Reading side-chain substitutions in a minibinder against a DUF1858 protein

The starting design is a 79-residue minibinder of three helices, set against a DUF1858 domain-containing protein from Rhodobacterales. All the structures and outcomes described here are computed predictions, not measurements.

Target sequence: MTMTLEDPDLTLNELFRRWPPTAQLFLDRRMHCFACPISPFHTVADACLEYKTDETEFRRALRAAAAQAD

Starting binder sequence: SMIEEMKRALVINLNIALKSSFKNKETIVEIFKEELEIQKKELADPKASKEERRLHREMIKAYKELISKGEEVVAAEAQ

This is the structural model for those sequences.
Amino acid sequence: MTMTLEDPDLTLNELFRRWPPTAQLFLDRRMHCFACPISPFHTVADACLEYKTDETEFRRALRAAAAQAD
Amino acid sequence: SMIEEMKRALVINLNIALKSSFKNKETIVEIFKEELEIQKKELADPKASKEERRLHREMIKAYKELISKGEEVVAAEAQ
């Protein structure tokens, strides 16, 4: 099964594993999910709600960061 | 178990952050220290259930080990 960066069910753990530059984005934004024990169970939408981040803008930043993994 | 999944995820995430190409390794260690302190505060909460206290004790052990490894890497690279 192919999961894309846009998949609403993609967990943060899988996001960081598959596109490591996205972890740097979270760090730069002081979103500390990287060290959070619940990261295996959270999605991008969950992180945006927790940190009061605009999801549309954040996904644009995610796409830019993920492109750097190439 | 859920606790083991959490521990495994943290190990993977720390290893990603400690690769030589990742910048801000000291900041990552400090973030893990912040999470450790959160676990300690939650363990001290008198309203925490017995299962919550058990979770926090296990997470405290895990964070201490991860922080120690991260500090070792940071110190080695500072030379």

The binder's first helix lies across a largely nonpolar patch. Its M6, A9 and L10 meet the target's A35 and a loop carrying P37, P40 and F41, while its N13, I16 and A17 gather around the target's F34. In the binder loop that follows, F22 rests on the target's A23, Q24 and L27. The second helix brings I28, I31, F32 and E35 to the target's L27 and the stretch from H32 to C36, and the third sets M59 and Y63 against target P37. Binder N13 and Y63 also hydrogen-bond to the target backbone, at F34 and A35 respectively. Each mutant is made from, and compared with, the current lead, which at first is this design.

For the M6Y variant, the predicted strength of binding shrinks. Binder M6, in the first helix, lies against the target's P37 and F41, and with tyrosine there the complex has no reliable modelled arrangement. A rigid ring with a polar tip may fit this spot less readily than flexible methionine, though there are no dependable new contacts to confirm it.

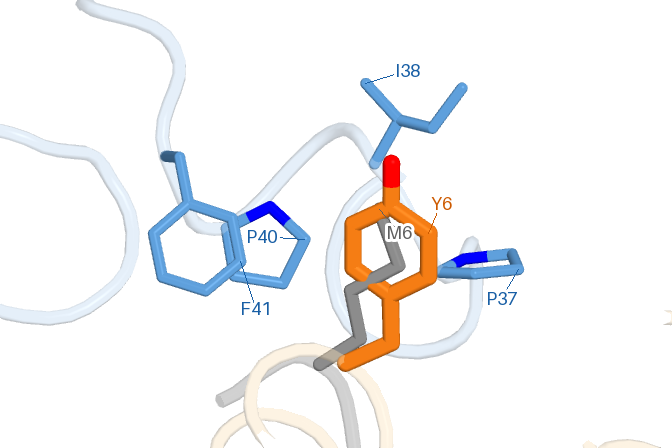
M6Y near target P37, P40 and F41, with the old side chain in gray, the new one in orange and the target's residues in blue. Here and below, any dashes link polar atoms that lie close in one sampled model; some don't hold up in repeat predictions, and the text doesn't count them.

With M6L, the computed affinity of the binder for the target falls. Again the binder cannot be placed with confidence. Leucine is nonpolar and close to methionine in size, but shorter and branched. Taken with the tyrosine result, this suggests that reaching target P37 and F41 depends on a slender, pliable chain as well as on hydrophobicity. M6 stays.

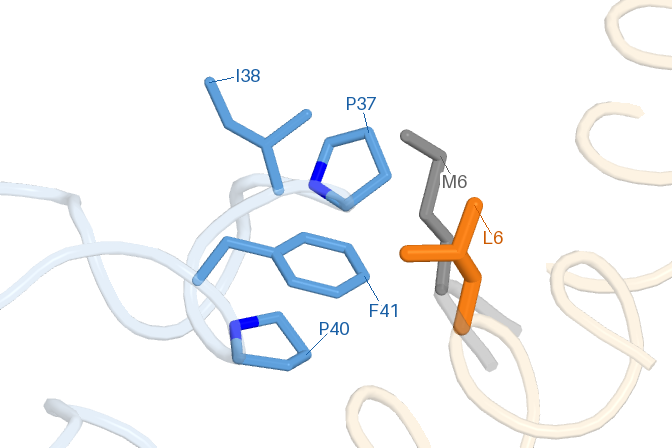
M6L beside target P37, P40 and F41.

Predicted affinity after I12D is improved. The isoleucine, in the binder's first helix, has no consistent contact with the target, and the aspartate only grazes target N13. Nearby, binder A9 now meets that same asparagine and binder N13 gains a hydrogen bond to target S39, while binder A17 loses touch with target F34. An acidic group plausibly suits this polar edge, close to target R17, and may let the helix settle differently. I12D enters the current lead.

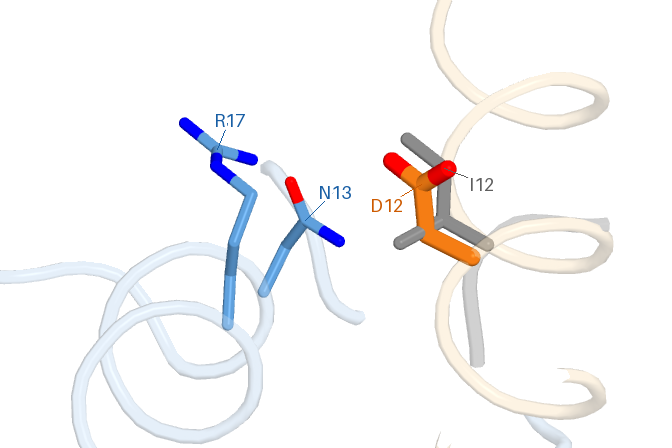
I12D with target N13 and R17.

For the F32L variant, modelled binding weakens. From the second helix, binder F32 covers the target's F34 and A35, whereas leucine just brushes A35. Other contacts go too: binder E5 with target F41, A9 with target N13, and I28 with target L27. The broad ring seems to fill a space that leucine cannot, and perhaps steadies the binder as a whole.

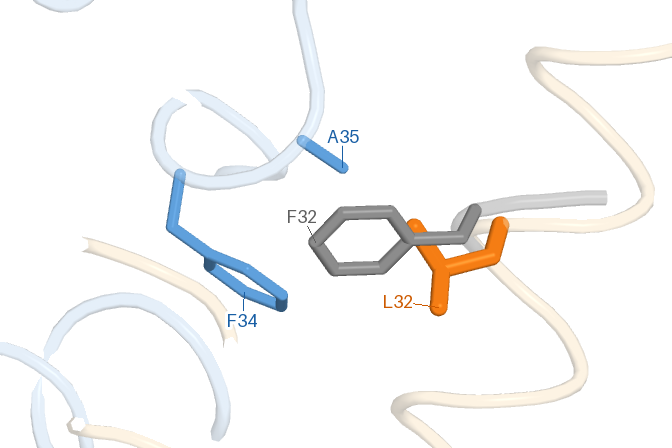
F32L next to target F34 and A35.

With Y63M, the binder's predicted affinity drops. The tyrosine reaches from the third helix to hydrogen-bond with the backbone of target A35. Methionine has no hydroxyl and makes only glancing contact there. The interface shifts, gaining among other things a hydrogen bond from binder E34 to target H32 and losing the contact of binder I28 with target F34. The gains apparently do not make up for the missing backbone bond, so Y63 is kept.

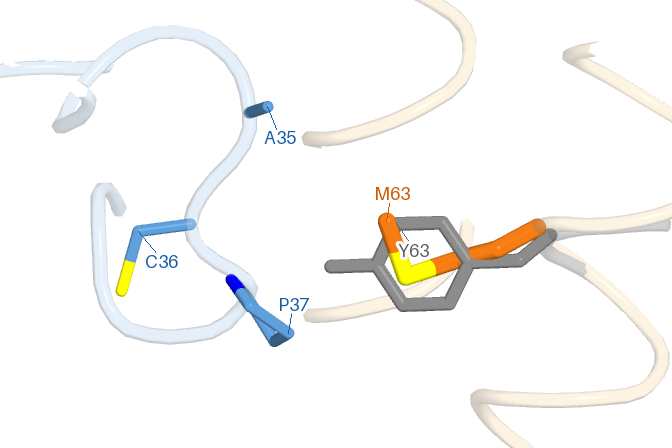
Y63M alongside target A35, C36 and P37.

Computed affinity after D12P is reduced. The aspartate's light touch on target N13 gives way to a complex whose arrangement is uncertain. Proline lacks the backbone amide hydrogen that a helix needs, so the likely cause is distortion of the first helix, right beside binder N13. Even a position with little contact has a fold to support.

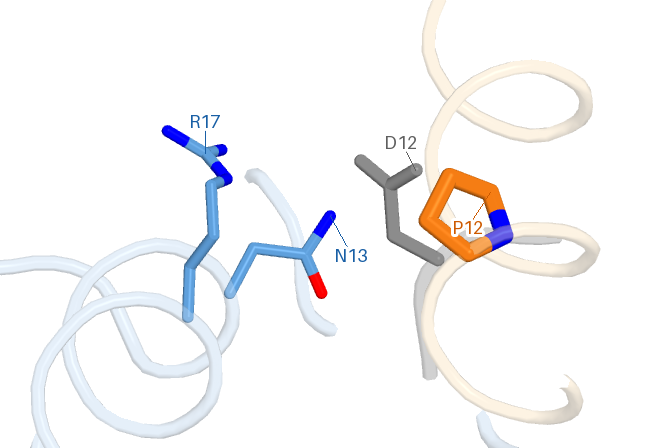
D12P near target N13 and R17.

For the I16F variant, the expected strength of binding declines. In the current lead, binder I16 sits against the target's F16 and P20. The new phenylalanine keeps P20 but trades the target's F16 for its F34. Adding a ring among aromatic neighbours can look attractive, yet here the extra bulk appears to push the side chain away from a spot that isoleucine fits.

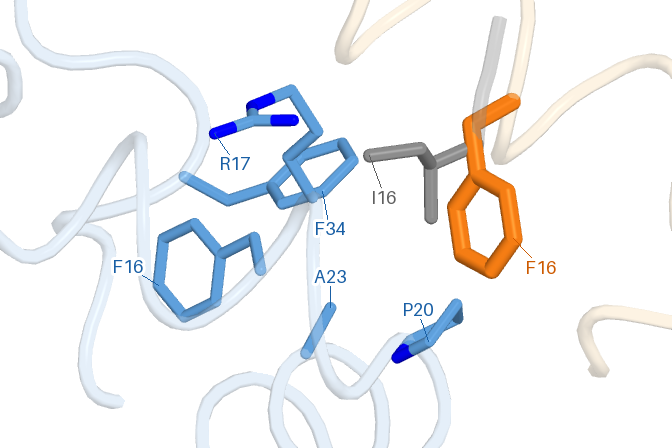
I16F among target F16, P20 and F34.

With L10F, predicted affinity falls steeply. Binder L10, in the first helix, rests on target A35, and the mutant yields no trustworthy placement of the binder. Since binder F32 and Y63 also converge on that small alanine, there is probably too little room for another ring.

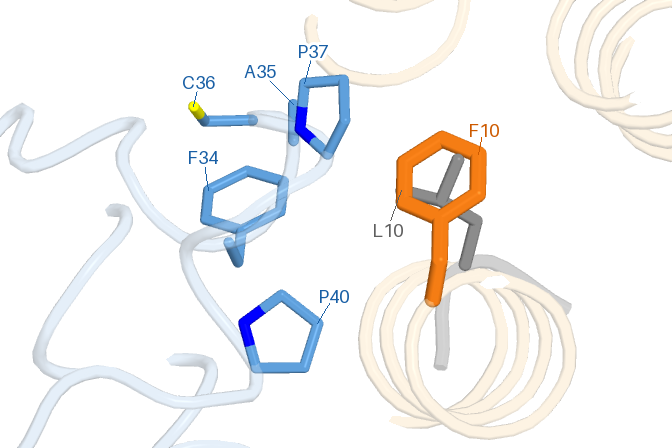
L10F facing target F34, A35 and P37.

Modelled affinity after F22S is essentially unchanged. The phenylalanine in the binder's loop lies over the target's A23, Q24 and L27, and serine keeps none of these contacts. A hydrogen bond from the backbone of binder K23 to target Q24 also disappears. In exchange, binder S20 bonds to the backbone of target P20, I16 reaches target R17 and L10 reaches target P37. These adjustments may offset the loss, showing that a well-connected residue can still be dispensable. The current lead retains F22.

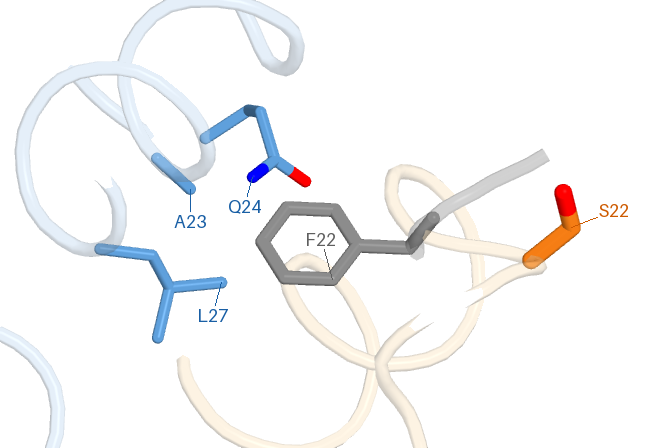
F22S by target A23, Q24 and L27.

For the N13R variant, binding is predicted to weaken. Binder N13 lies against target F34 and hydrogen-bonds both to its backbone and to target S39. With arginine, no dependable docking emerges. A long, charged side chain is probably unable to fold into a site where a short amide makes these bonds.

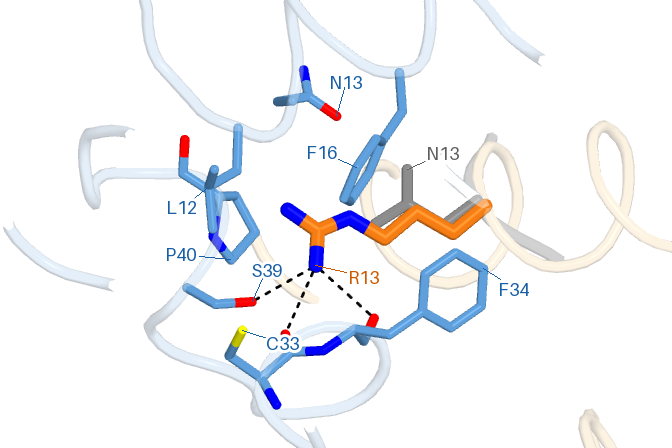
N13R amid target N13, F16, F34 and S39.

With E35K, the computed affinity stays about where it was. Binder E35, in the second helix, leans on target P37, while the lysine lies against target H32 and A35. Neither forms a salt bridge, and the indifference to charge reversal suggests that this position offers mainly the nonpolar stem of a long side chain. The substitution is not carried forward.

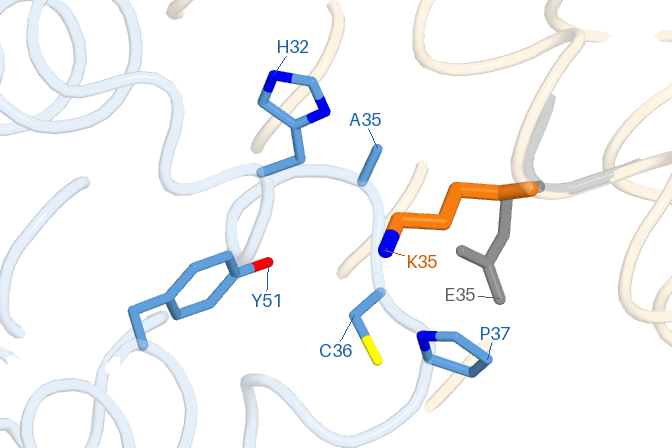
E35K near target H32, A35 and P37.

Predicted affinity after S20V is higher. At the end of the binder's first helix, serine has no steady partner, but valine nestles against the target's P20, A23 and Q24. Binder A17 regains target F34, while F22 withdraws from target A23 and Q24, and the K23 backbone bond to target Q24 is lost. A compact nonpolar group seems to cover this face of the target helix better than the loop did. S20V joins I12D in the current lead.

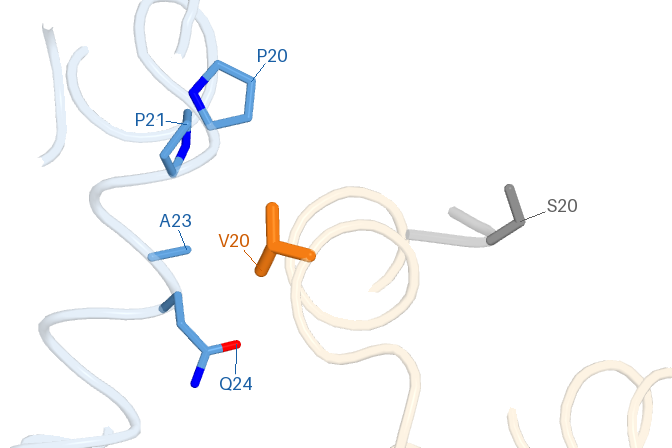
S20V with target P20, A23 and Q24, the old binder superimposed on the new pose.

For the N24E variant, the modelled strength of binding grows. The asparagine in the binder's loop makes no lasting contact, whereas the longer glutamate lies against target L27. It also comes close to target D28, a like charge that would ordinarily repel it. The added nonpolar contact may outweigh that cost, but the contacts explain the gain only in part. N24E is carried forward.

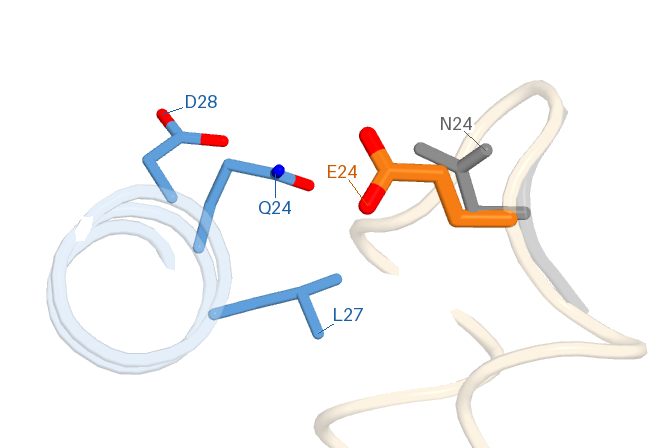
N24E beside target L27 and D28.

With Y63L, the binder's expected affinity drops sharply. Leucine loses the hydrogen bond to the backbone of target A35 and has no stable contact of its own. Binder E35 moves onto target A35 and M59 onto target P37, without rescuing the result. Both replacements at this position point to the value of tyrosine's reach and hydroxyl group.

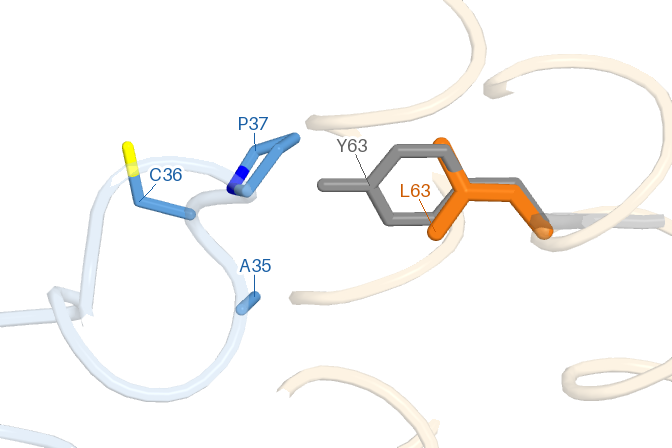
Y63L facing target A35, C36 and P37.

Computed affinity after I16V is much the same. Binder I16 by now touches the target's F16, R17 and P20. Valine, one carbon smaller, keeps F16 and P20 but lets go of R17, and binder A17 slips off target F34. Set beside I16F, this suggests that the position tolerates trimming better than enlargement, so long as the side chain still meets target F16 and P20. The current lead keeps isoleucine.

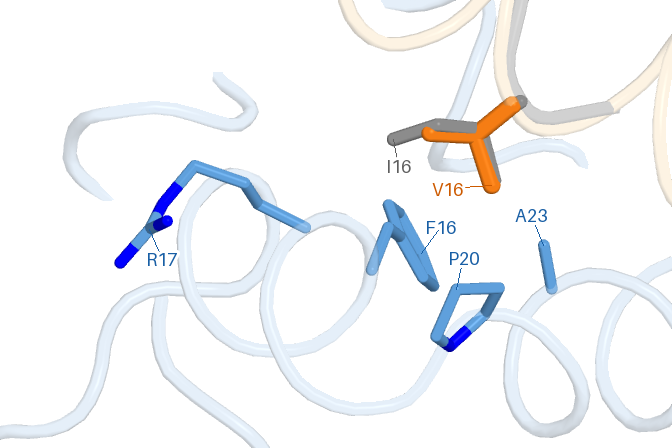
I16V against target F16, R17 and P20.

For the A17V variant, predicted binding strengthens. Binder A17, in the first helix, touches only target F34, and valine holds that contact while extending to target A23. Its extra methyl groups likely fill a small nonpolar gap without disturbing the neighbours. A17V becomes part of the current lead.

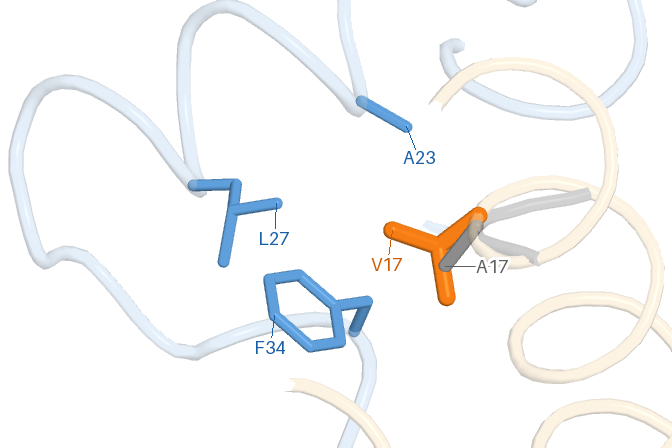
A17V with target A23, L27 and F34.

With F32M, the modelled affinity falls a long way. Methionine maintains neither of the ring's contacts with target F34 and A35. The first helix shifts as well: binder L10 leaves target A35, M2 leaves target F41, and A9 exchanges target N13 for F41. The flexibility that seems useful at binder position 6 is no substitute here for a flat aromatic surface, in keeping with the F32L result.

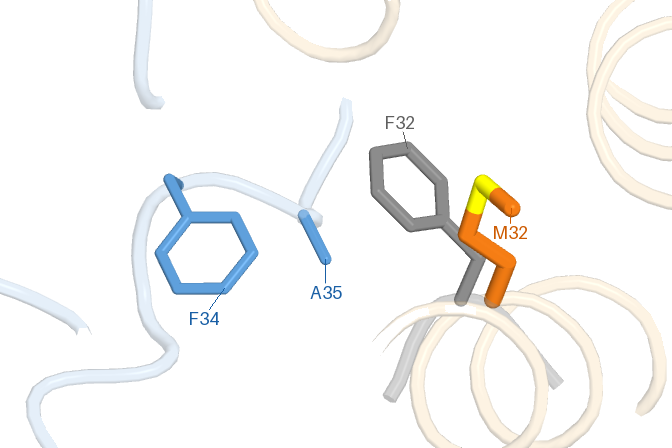
F32M near target F34 and A35.

Predicted affinity after N13H is greatly reduced. Histidine preserves the asparagine's hydrogen bonds to target N13, S39 and the F34 backbone, and it presses against the target's L12, N13, F16, S39 and P40. However, it no longer lies against F34, and farther back along the helix binder M2 and E5 lose target F41 while M6 loses target P37. The ring may wedge the helix out of position, despite new contacts for binder A9, L14 and V17. As with arginine, a larger residue fares worse, even though this one touches more of the target.

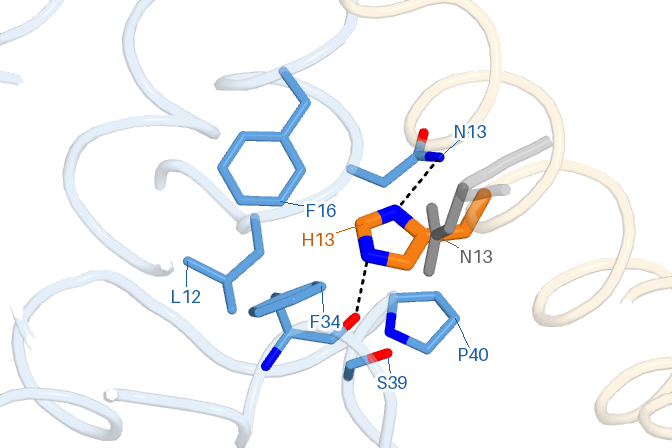
N13H among target N13, F16, F34 and S39, with the old binder overlaid on the new pose.

The best design overall is I12D+A17V+S20V+N24E. It is predicted to bind far better than the starting design, and its interface is modelled with confidence. All four substitutions fall at positions that had little or no contact with the target, and D12 ends up against target R17.

Final binder sequence: SMIEEMKRALVDNLNIVLKVSFKEKETIVEIFKEELEIQKKELADPKASKEERRLHREMIKAYKELISKGEEVVAAEAQ

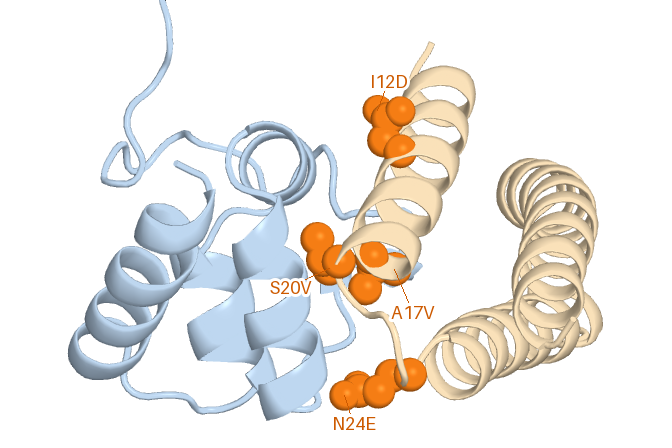
The whole final complex, with the target in pale blue, the binder in pale orange and the side chains that differ from the start as orange spheres.

Against this target, the predictions favor a binder that fits closely around the target's F34, A35 and P37. On the binder, that means a small amide at 13 and a tyrosine at 63 to hydrogen-bond with the target backbone, phenylalanine at 32 over target F34 and A35, leucine at 10 on target A35, and flexible methionine at 6 across target P37 and F41. Compact, branched nonpolar residues are favored at 16, 17 and 20, along the target helix that carries F16, P20 and A23. At the rim, aspartate at 12 and glutamate at 24 are preferred to the original residues, while 22 and 35 accept the changes tried with little effect.

The predictions argue against rings at binder positions 6, 10 and 16, against leucine at 6, against enlarging N13, against replacing F32 or Y63 with aliphatic residues, and against proline within the first helix. They favor keeping the central fit intact and adding modest side chains where the binder has yet to make full contact.